# Substitutions in a minibinder against Arabidopsis PAP11

The target is probable plastid-lipid-associated protein 11, chloroplastic (PAP11), from Arabidopsis thaliana.

Target sequence: CSIFANPAQRAKRKLLELISEEDRGLRTQKDPKKRDEIVNAIESMTVIGRSSITTDDSLSATWRLLWTTEKEQLFIIEKAGLFGTTAGDVLQVIDVNKRILNNVITFPPDGVFFVRSDIDIASPQRVNFRFNSAVLRGKNWELPLPPFGKGWFENVYMDGEIRVAKDIRGDYLIVDRAPYNWTESFV

Starting binder sequence: SPEEKLEEALEKLLEELWRLAEALKKETDPLEKAKALLRIAKALARIAVYEDRAGNYQEALSLYFRAIMALLEALFELELALEQETDPSRREQLERLIKELEDKINEYWERAYQLDEKLN

Predicted complex (target, then binder):
Amino acid sequence: CSIFANPAQRAKRKLLELISEEDRGLRTQKDPKKRDEIVNAIESMTVIGRSSITTDDSLSATWRLLWTTEKEQLFIIEKAGLFGTTAGDVLQVIDVNKRILNNVITFPPDGVFFVRSDIDIASPQRVNFRFNSAVLRGKNWELPLPPFGKGWFENVYMDGEIRVAKDIRGDYLIVDRAPYNWTESFV
Amino acid sequence: SPEEKLEEALEKLLEELWRLAEALKKETDPLEKAKALLRIAKALARIAVYEDRAGNYQEALSLYFRAIMALLEALFELELALEQETDPSRREQLERLIKELEDKINEYWERAYQLDEKLN
């Protein structure tokens, strides 16, 4: 068992080092060479994870964004300053048994944008999702927004700390397990 | 009567919103999409003023946030277009509209903030 742990741990460490100063992907958008390096490191993680089941109960967690290429999410993060705030933790909250996924962008101290989705497991590594509703919430107000869209993502690598995913649009996502659970209720 | 004029103005704004939404479905040019979204946001904000005057603060707040969401969508479209645009005159048009969108976002955000304080 030790023979395979060292190469996998080196590939994981390299990936995490490559993304560590990329501002969750905002800097990467402006640097195609860096983006290519990260994508190549993701492909190494894909090979390592190829035979694993990444859609079992261990997928249920609050996941924090470390890096993404998804332009809509990065735009929202980047434009938080127009509202006198910054984007805090960006989360995926997954419960496989309840078949739910909430995508969350926090805006401290009281703001949150989140999208509720239904999910189903399509294969050992693929999750289908369909958006149900979206909410923008502040301290004393809540705005329901029209949801739309469906798709899939594949968790090409997952362990006790991180998850690496690709989606139907060709975008990438790298997240870690948050040390807390996020819920819709605040007080 | 004042009430009848108000209802007529609201009906015209709702008709304008319908027309803009239908035109938006067909539009593929990012600049024209953003212009339509800006018009939608302005119409929503005008309806919000009427709701605010009527004491319907939750409705007014919701309308301002929907206006802001339309402006953010327009801003996203324009920034994507600007990344690919090389003609200096076209780039200047995009940059001017981006500035206008940001100014309107700030304006409507301030109005929403003031309404939120009324709801406390």

All structures and binding outcomes here are computed rather than measured.

## Met69Trp

Binder Met69, in helix 3, rests against target Leu145. Would you keep the Met69Trp variant or drop it?

Prediction: Keep it; modelled binding improves, making this the running best.

Trp69 still meets Leu145 and also reaches target Phe113. Its broad ring probably covers more of this hydrophobic patch than methionine can.

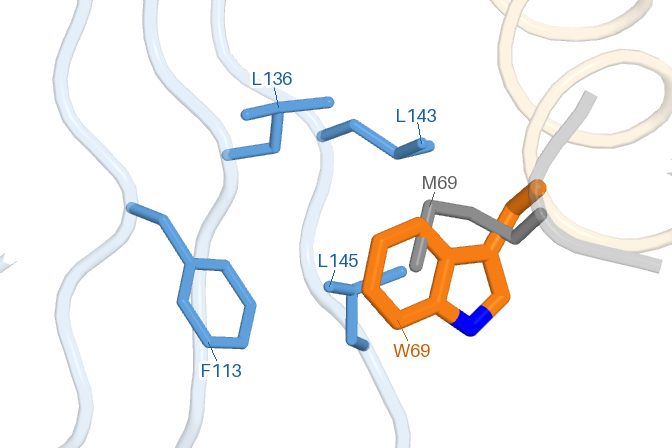
Met69Trp near target Phe113 and Leu145, with the old side chain gray, the new one orange and target residues blue. Dashes in these pictures mark polar contacts in a single prediction; only those that persist from model to model count as bonds in the text.

## Leu72Trp

Binder Leu72, in helix 3, touches target Phe75 and Phe83. Would ordering Leu72Trp give you a better binder than you have now?

Prediction: No, a worse binder is expected, so the running best stands.

Trp72 adds target Ile76 and Lys79, but binder Trp69 loses target Phe113 and binder Leu75 loses target Lys79. The rigid ring may be too bulky to let its neighbors settle.

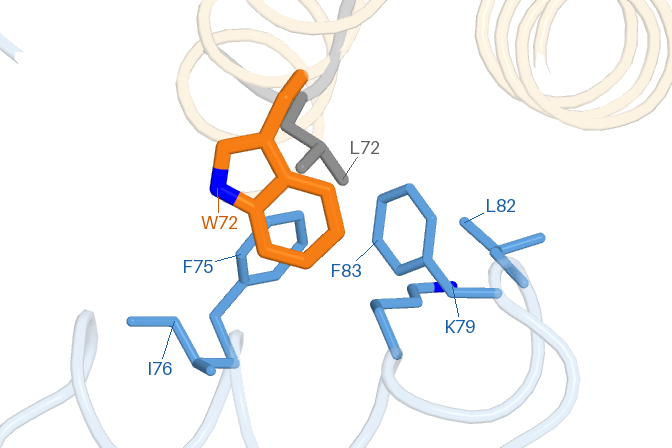
Leu72Trp beside target Phe75, Ile76, Lys79 and Phe83.

## Leu72Met/Asn106Val

Binder Leu72 lies against target Phe75 and Phe83, while Asn106, in binder helix 4, only grazes target Leu82. Would Leu72Met/Asn106Val outcompete the running best for the target?

Prediction: Yes, plausibly it would, and both substitutions carry forward.

Met72 keeps both phenylalanines and adds target Lys79, while Val106 hardly meets Leu82. A flexible chain may fit where tryptophan crowds, though neither substitution is tested alone.

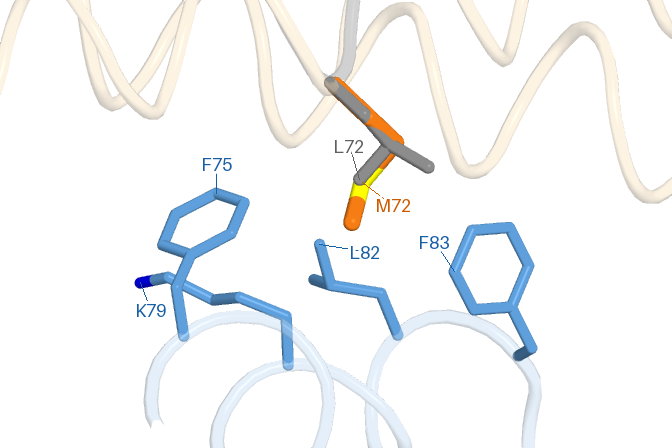
Leu72Met among target Phe75, Lys79, Leu82 and Phe83.

## Phe65Ala/Trp69Ser

In binder helix 3, Phe65 contacts target Trp141 and Leu143, and Trp69 contacts target Phe113 and Leu145. Would you keep Phe65Ala/Trp69Ser or drop it?

Prediction: Drop it; predicted binding suffers severely.

No reliable bound arrangement emerges. Shrinking both aromatic side chains probably removes much of the hydrophobic surface holding the partners together, though the loss cannot be assigned to either one.

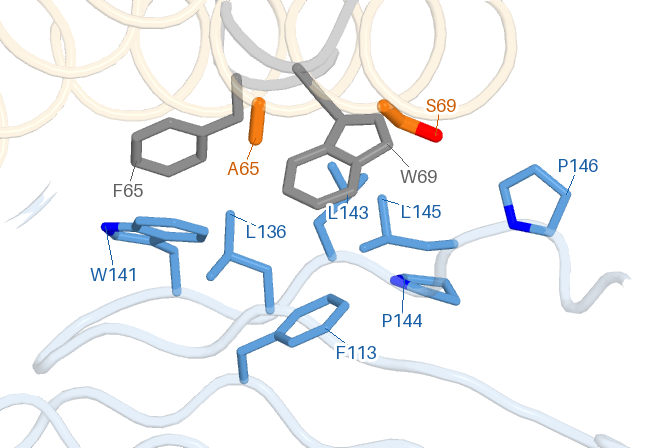
Phe65Ala/Trp69Ser with target Phe113, Trp141, Leu143 and Leu145.

## Lys25Tyr

Binder Lys25, in helix 1, has no consistent contact with the target. Would ordering Lys25Tyr give you a better binder?

Prediction: No, the computed result is an equivalent binder, and the substitution is left behind.

Tyr25 meets target Phe148, Gly149 and Arg169, hydrogen bonding to the arginine, and binder Trp18 reaches target Pro144 through Pro146. However, binder Trp69 and Leu75 lose target Phe113 and Lys79, respectively, so gains and losses may cancel.

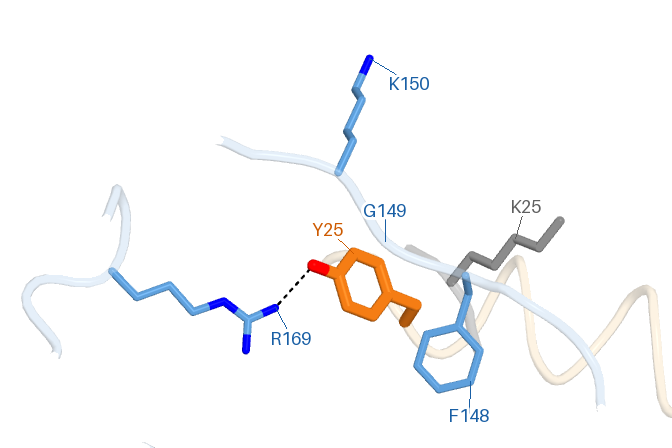
Lys25Tyr near target Phe148, Gly149 and Arg169, with the old binder laid onto the new pose.

## Lys25Phe/Trp109Met

Binder Lys25 lacks a regular target partner, whereas Trp109, in binder helix 4, leans on target Phe83 and Trp141. Would Lys25Phe/Trp109Met outcompete the running best?

Prediction: Plausibly not; they look evenly matched, and the running best stays.

Phe25 lies along target Phe148 through Lys150, and binder Leu17 and Trp18 join the same loop. Met109 retains only Phe83, while binder Ile68, Trp69 and Met72 also lose contacts. Better coverage of the loop may offset poorer packing elsewhere.

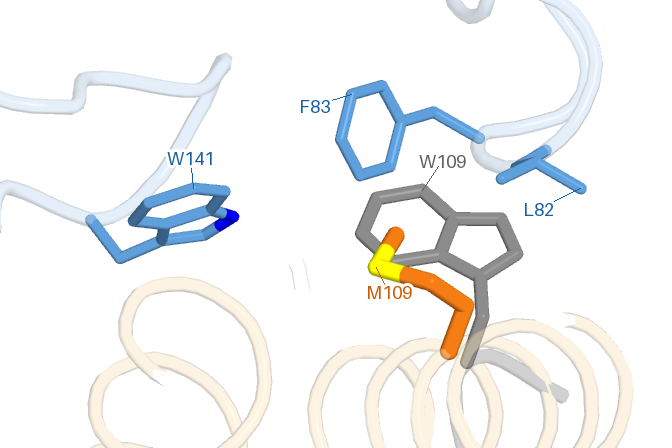
Trp109Met beside target Leu82, Phe83 and Trp141.

## Lys25Leu/Ser62Tyr

Binder Lys25 makes no lasting target contact, and Ser62, in binder helix 3, just brushes target Leu143. Would you keep Lys25Leu/Ser62Tyr or drop it?

Prediction: Keep it; computed binding improves slightly, giving a new running best.

Tyr62 rests on Leu143 and hydrogen bonds to the backbone of target Glu142, while Leu25 finds no stable partner. This suggests a role for the tyrosine, but the pair shares the credit.

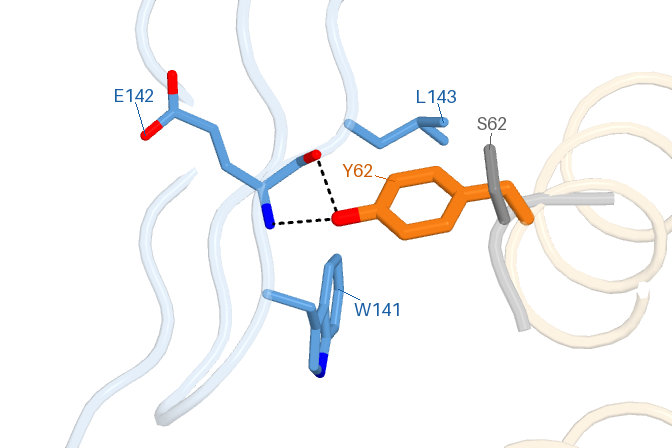
Ser62Tyr alongside target Trp141, Glu142 and Leu143.

## Arg66Tyr

Binder Arg66, in helix 3, touches target Leu143 and hydrogen bonds to the backbone of target Pro144. Would ordering Arg66Tyr give you a better binder?

Prediction: No, probably a worse binder in the model, so it is set aside.

Tyr66 preserves both interactions and adds target Leu145, but the binder shifts. Its helix 1 gains loop contacts, while its Leu75 and Ile105 lose target Lys79 and Leu82, respectively. Accommodating the ring may pull the binder away from the target's helical patch.

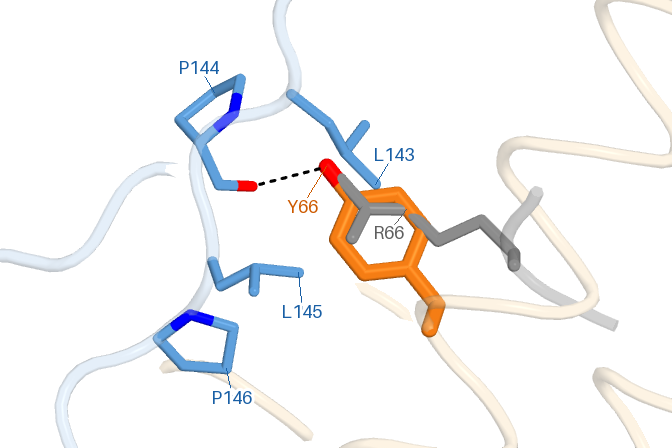
Arg66Tyr with target Leu143, Pro144, Leu145 and Pro146.

## Tyr62Arg

Binder Tyr62 contacts target Leu143 and the backbone of target Glu142. Would Tyr62Arg outcompete the running best?

Prediction: Plausibly not; the two appear level, and Tyr62 remains.

Arg62 makes no persistent contact, and binder Trp69 loses target Phe113. The tyrosine's packing and hydrogen bond therefore seem to contribute little, which cautions against crediting it with the earlier gain.

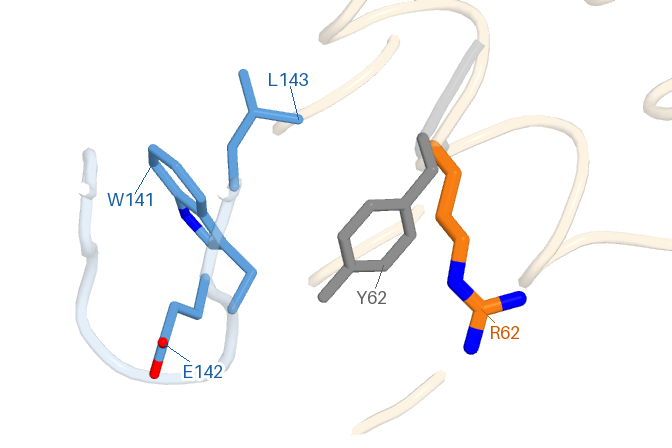
Tyr62Arg near target Trp141, Glu142 and Leu143.

## Arg66Phe

Binder Arg66 lies against target Leu143 and donates a hydrogen bond to the target's Pro144 backbone. Would you keep Arg66Phe or drop it?

Prediction: Drop it; binding is expected to suffer greatly.

The binder can no longer be placed with confidence. Unlike arginine and tyrosine, phenylalanine has no side-chain donor, so it may leave the target's backbone carbonyl without a partner.

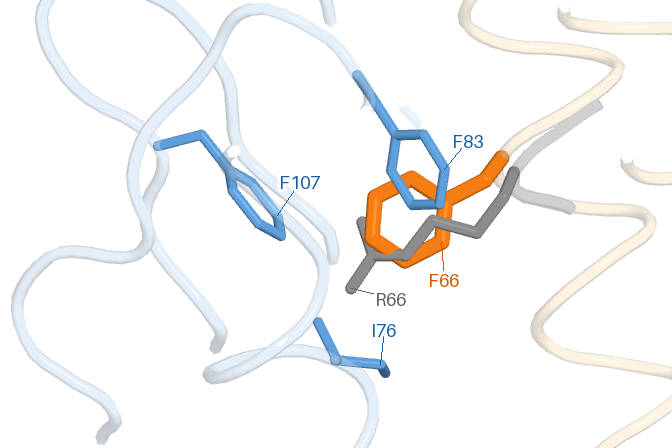
Arg66Phe with target Ile76, Phe83 and Phe107, the old binder laid onto the new pose.

## Arg66His

Binder Arg66 meets target Leu143 and Pro144, where a strand gives way to a loop. Would ordering Arg66His give you a better binder?

Prediction: Yes, a better binder is predicted, and it becomes the running best.

His66 keeps the Leu143 contact and the backbone hydrogen bond. Binder Trp18 gains target Pro144 through Pro146, although binder Trp69, Leu75 and Ile105 lose contacts. A compact donor may fit best here, but tyrosine causes similar changes, so contacts alone do not explain the difference.

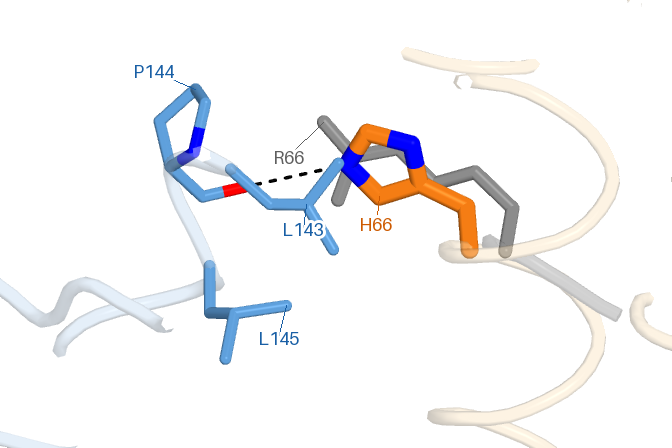
Arg66His beside target Leu143, Pro144 and Leu145.

## Glu73Arg/Phe76Ile/Glu83Trp

Along binder helix 3, Glu73 sits near the like-charged target Glu72, Phe76 covers target Lys71, Glu72 and Phe75, and binder Glu83 forms a salt bridge with that lysine. Would Glu73Arg/Phe76Ile/Glu83Trp outcompete the running best?

Prediction: No, plausibly it would lose by a wide margin, so none of these carries forward.

Arg73 forms a salt bridge with Glu72 and touches target Phe148. Ile76 no longer reaches Lys71, and Trp83 touches that lysine without pairing its charge. Binder Trp18 and Ala21 also lose target Phe148. Losing the Phe76 ring and the original salt bridge may outweigh the gains, but the effects are not separated.

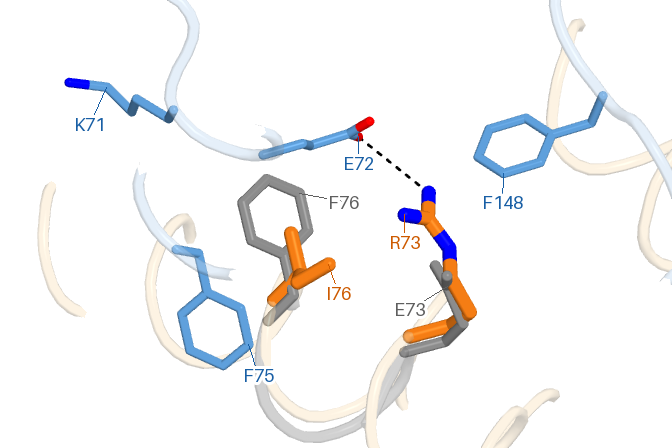
Glu73Arg/Phe76Ile with target Lys71, Glu72, Phe75 and Phe148.

## Tyr62Ala/Val106Arg/Asp116Glu

Binder Tyr62 touches target Leu143. In binder helix 4, Val106 now contacts target Leu82, and Asp116 skims target Asn140 and Trp141. Would you keep Tyr62Ala/Val106Arg/Asp116Glu or drop it?

Prediction: Either way; modelled binding hardly shifts, and the running best is unchanged.

Ala62 nearly loses Leu143, Arg106 still meets Leu82, and Glu116 hydrogen bonds to Asn140 while resting on Trp141. These positions may be tolerant, or small effects may balance.

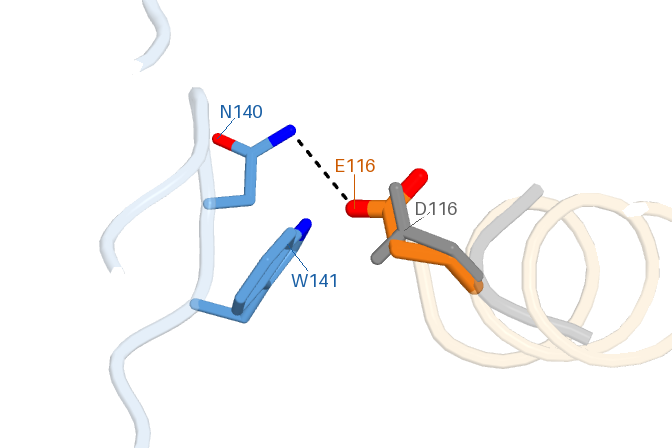
Asp116Glu next to target Asn140 and Trp141.

## Trp18Met/Ala21Phe/Tyr62Lys

In binder helix 1, Trp18 spans target Pro144 through Phe148, and Ala21 meets target Pro146 and Phe148. Binder Tyr62 touches target Leu143. Would ordering Trp18Met/Ala21Phe/Tyr62Lys give you a better binder?

Prediction: No, a far worse binder is expected, and the variant is dropped.

The binder sits differently, with neither Met18 nor Phe21 holding the target, although Lys62 still meets Leu143. Removing a flat ring from the prolines, crowding the alanine's site, or both could be responsible.

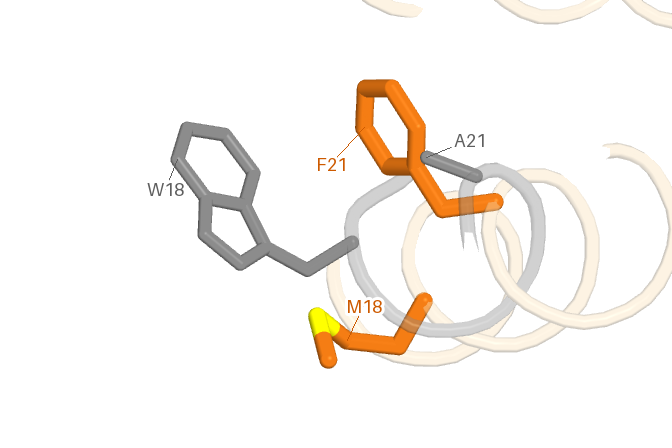
Trp18Met/Ala21Phe, with the old binder laid onto the new pose.

## The overall best design

The Arg66His variant is the overall best, carrying Lys25Leu/Ser62Tyr/Arg66His/Met69Trp/Leu72Met/Asn106Val. It is predicted to bind far better than the start, with a confidently modelled interface.

Final binder sequence: SPEEKLEEALEKLLEELWRLAEALLKETDPLEKAKALLRIAKALARIAVYEDRAGNYQEALYLYFHAIWALMEALFELELALEQETDPSRREQLERLIKELEDKIVEYWERAYQLDEKLN

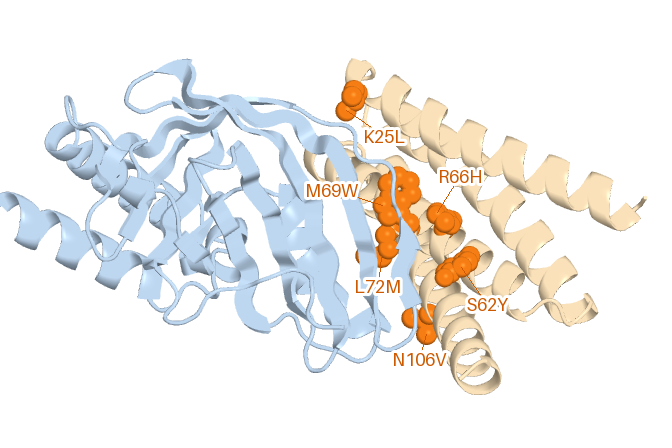
The final complex, with the target pale blue, the binder pale orange and side chains that differ from the start as orange spheres.

## What PAP11 wants from a binder

The predictions favor a hydrophobic face on binder helix 3. Large aromatics, Phe65 and Trp69, cover target Trp141, Leu143 and Leu145, while flexible Met72 fits against target Phe75 and Phe83. Binder position 66 appears to need a hydrogen bond donor for the target's Pro144 backbone, with histidine the best tried.

Evidence from combined substitutions supports keeping binder Trp18 and a small Ala21 against the target's proline-rich loop, and binder Phe76 and acidic Glu83 beside target Lys71. Binder positions 25, 62, 106 and 116 seem more permissive.

The predictions disfavor tryptophan at binder position 72, phenylalanine and probably tyrosine at 66, and shrinking 65 and 69 together.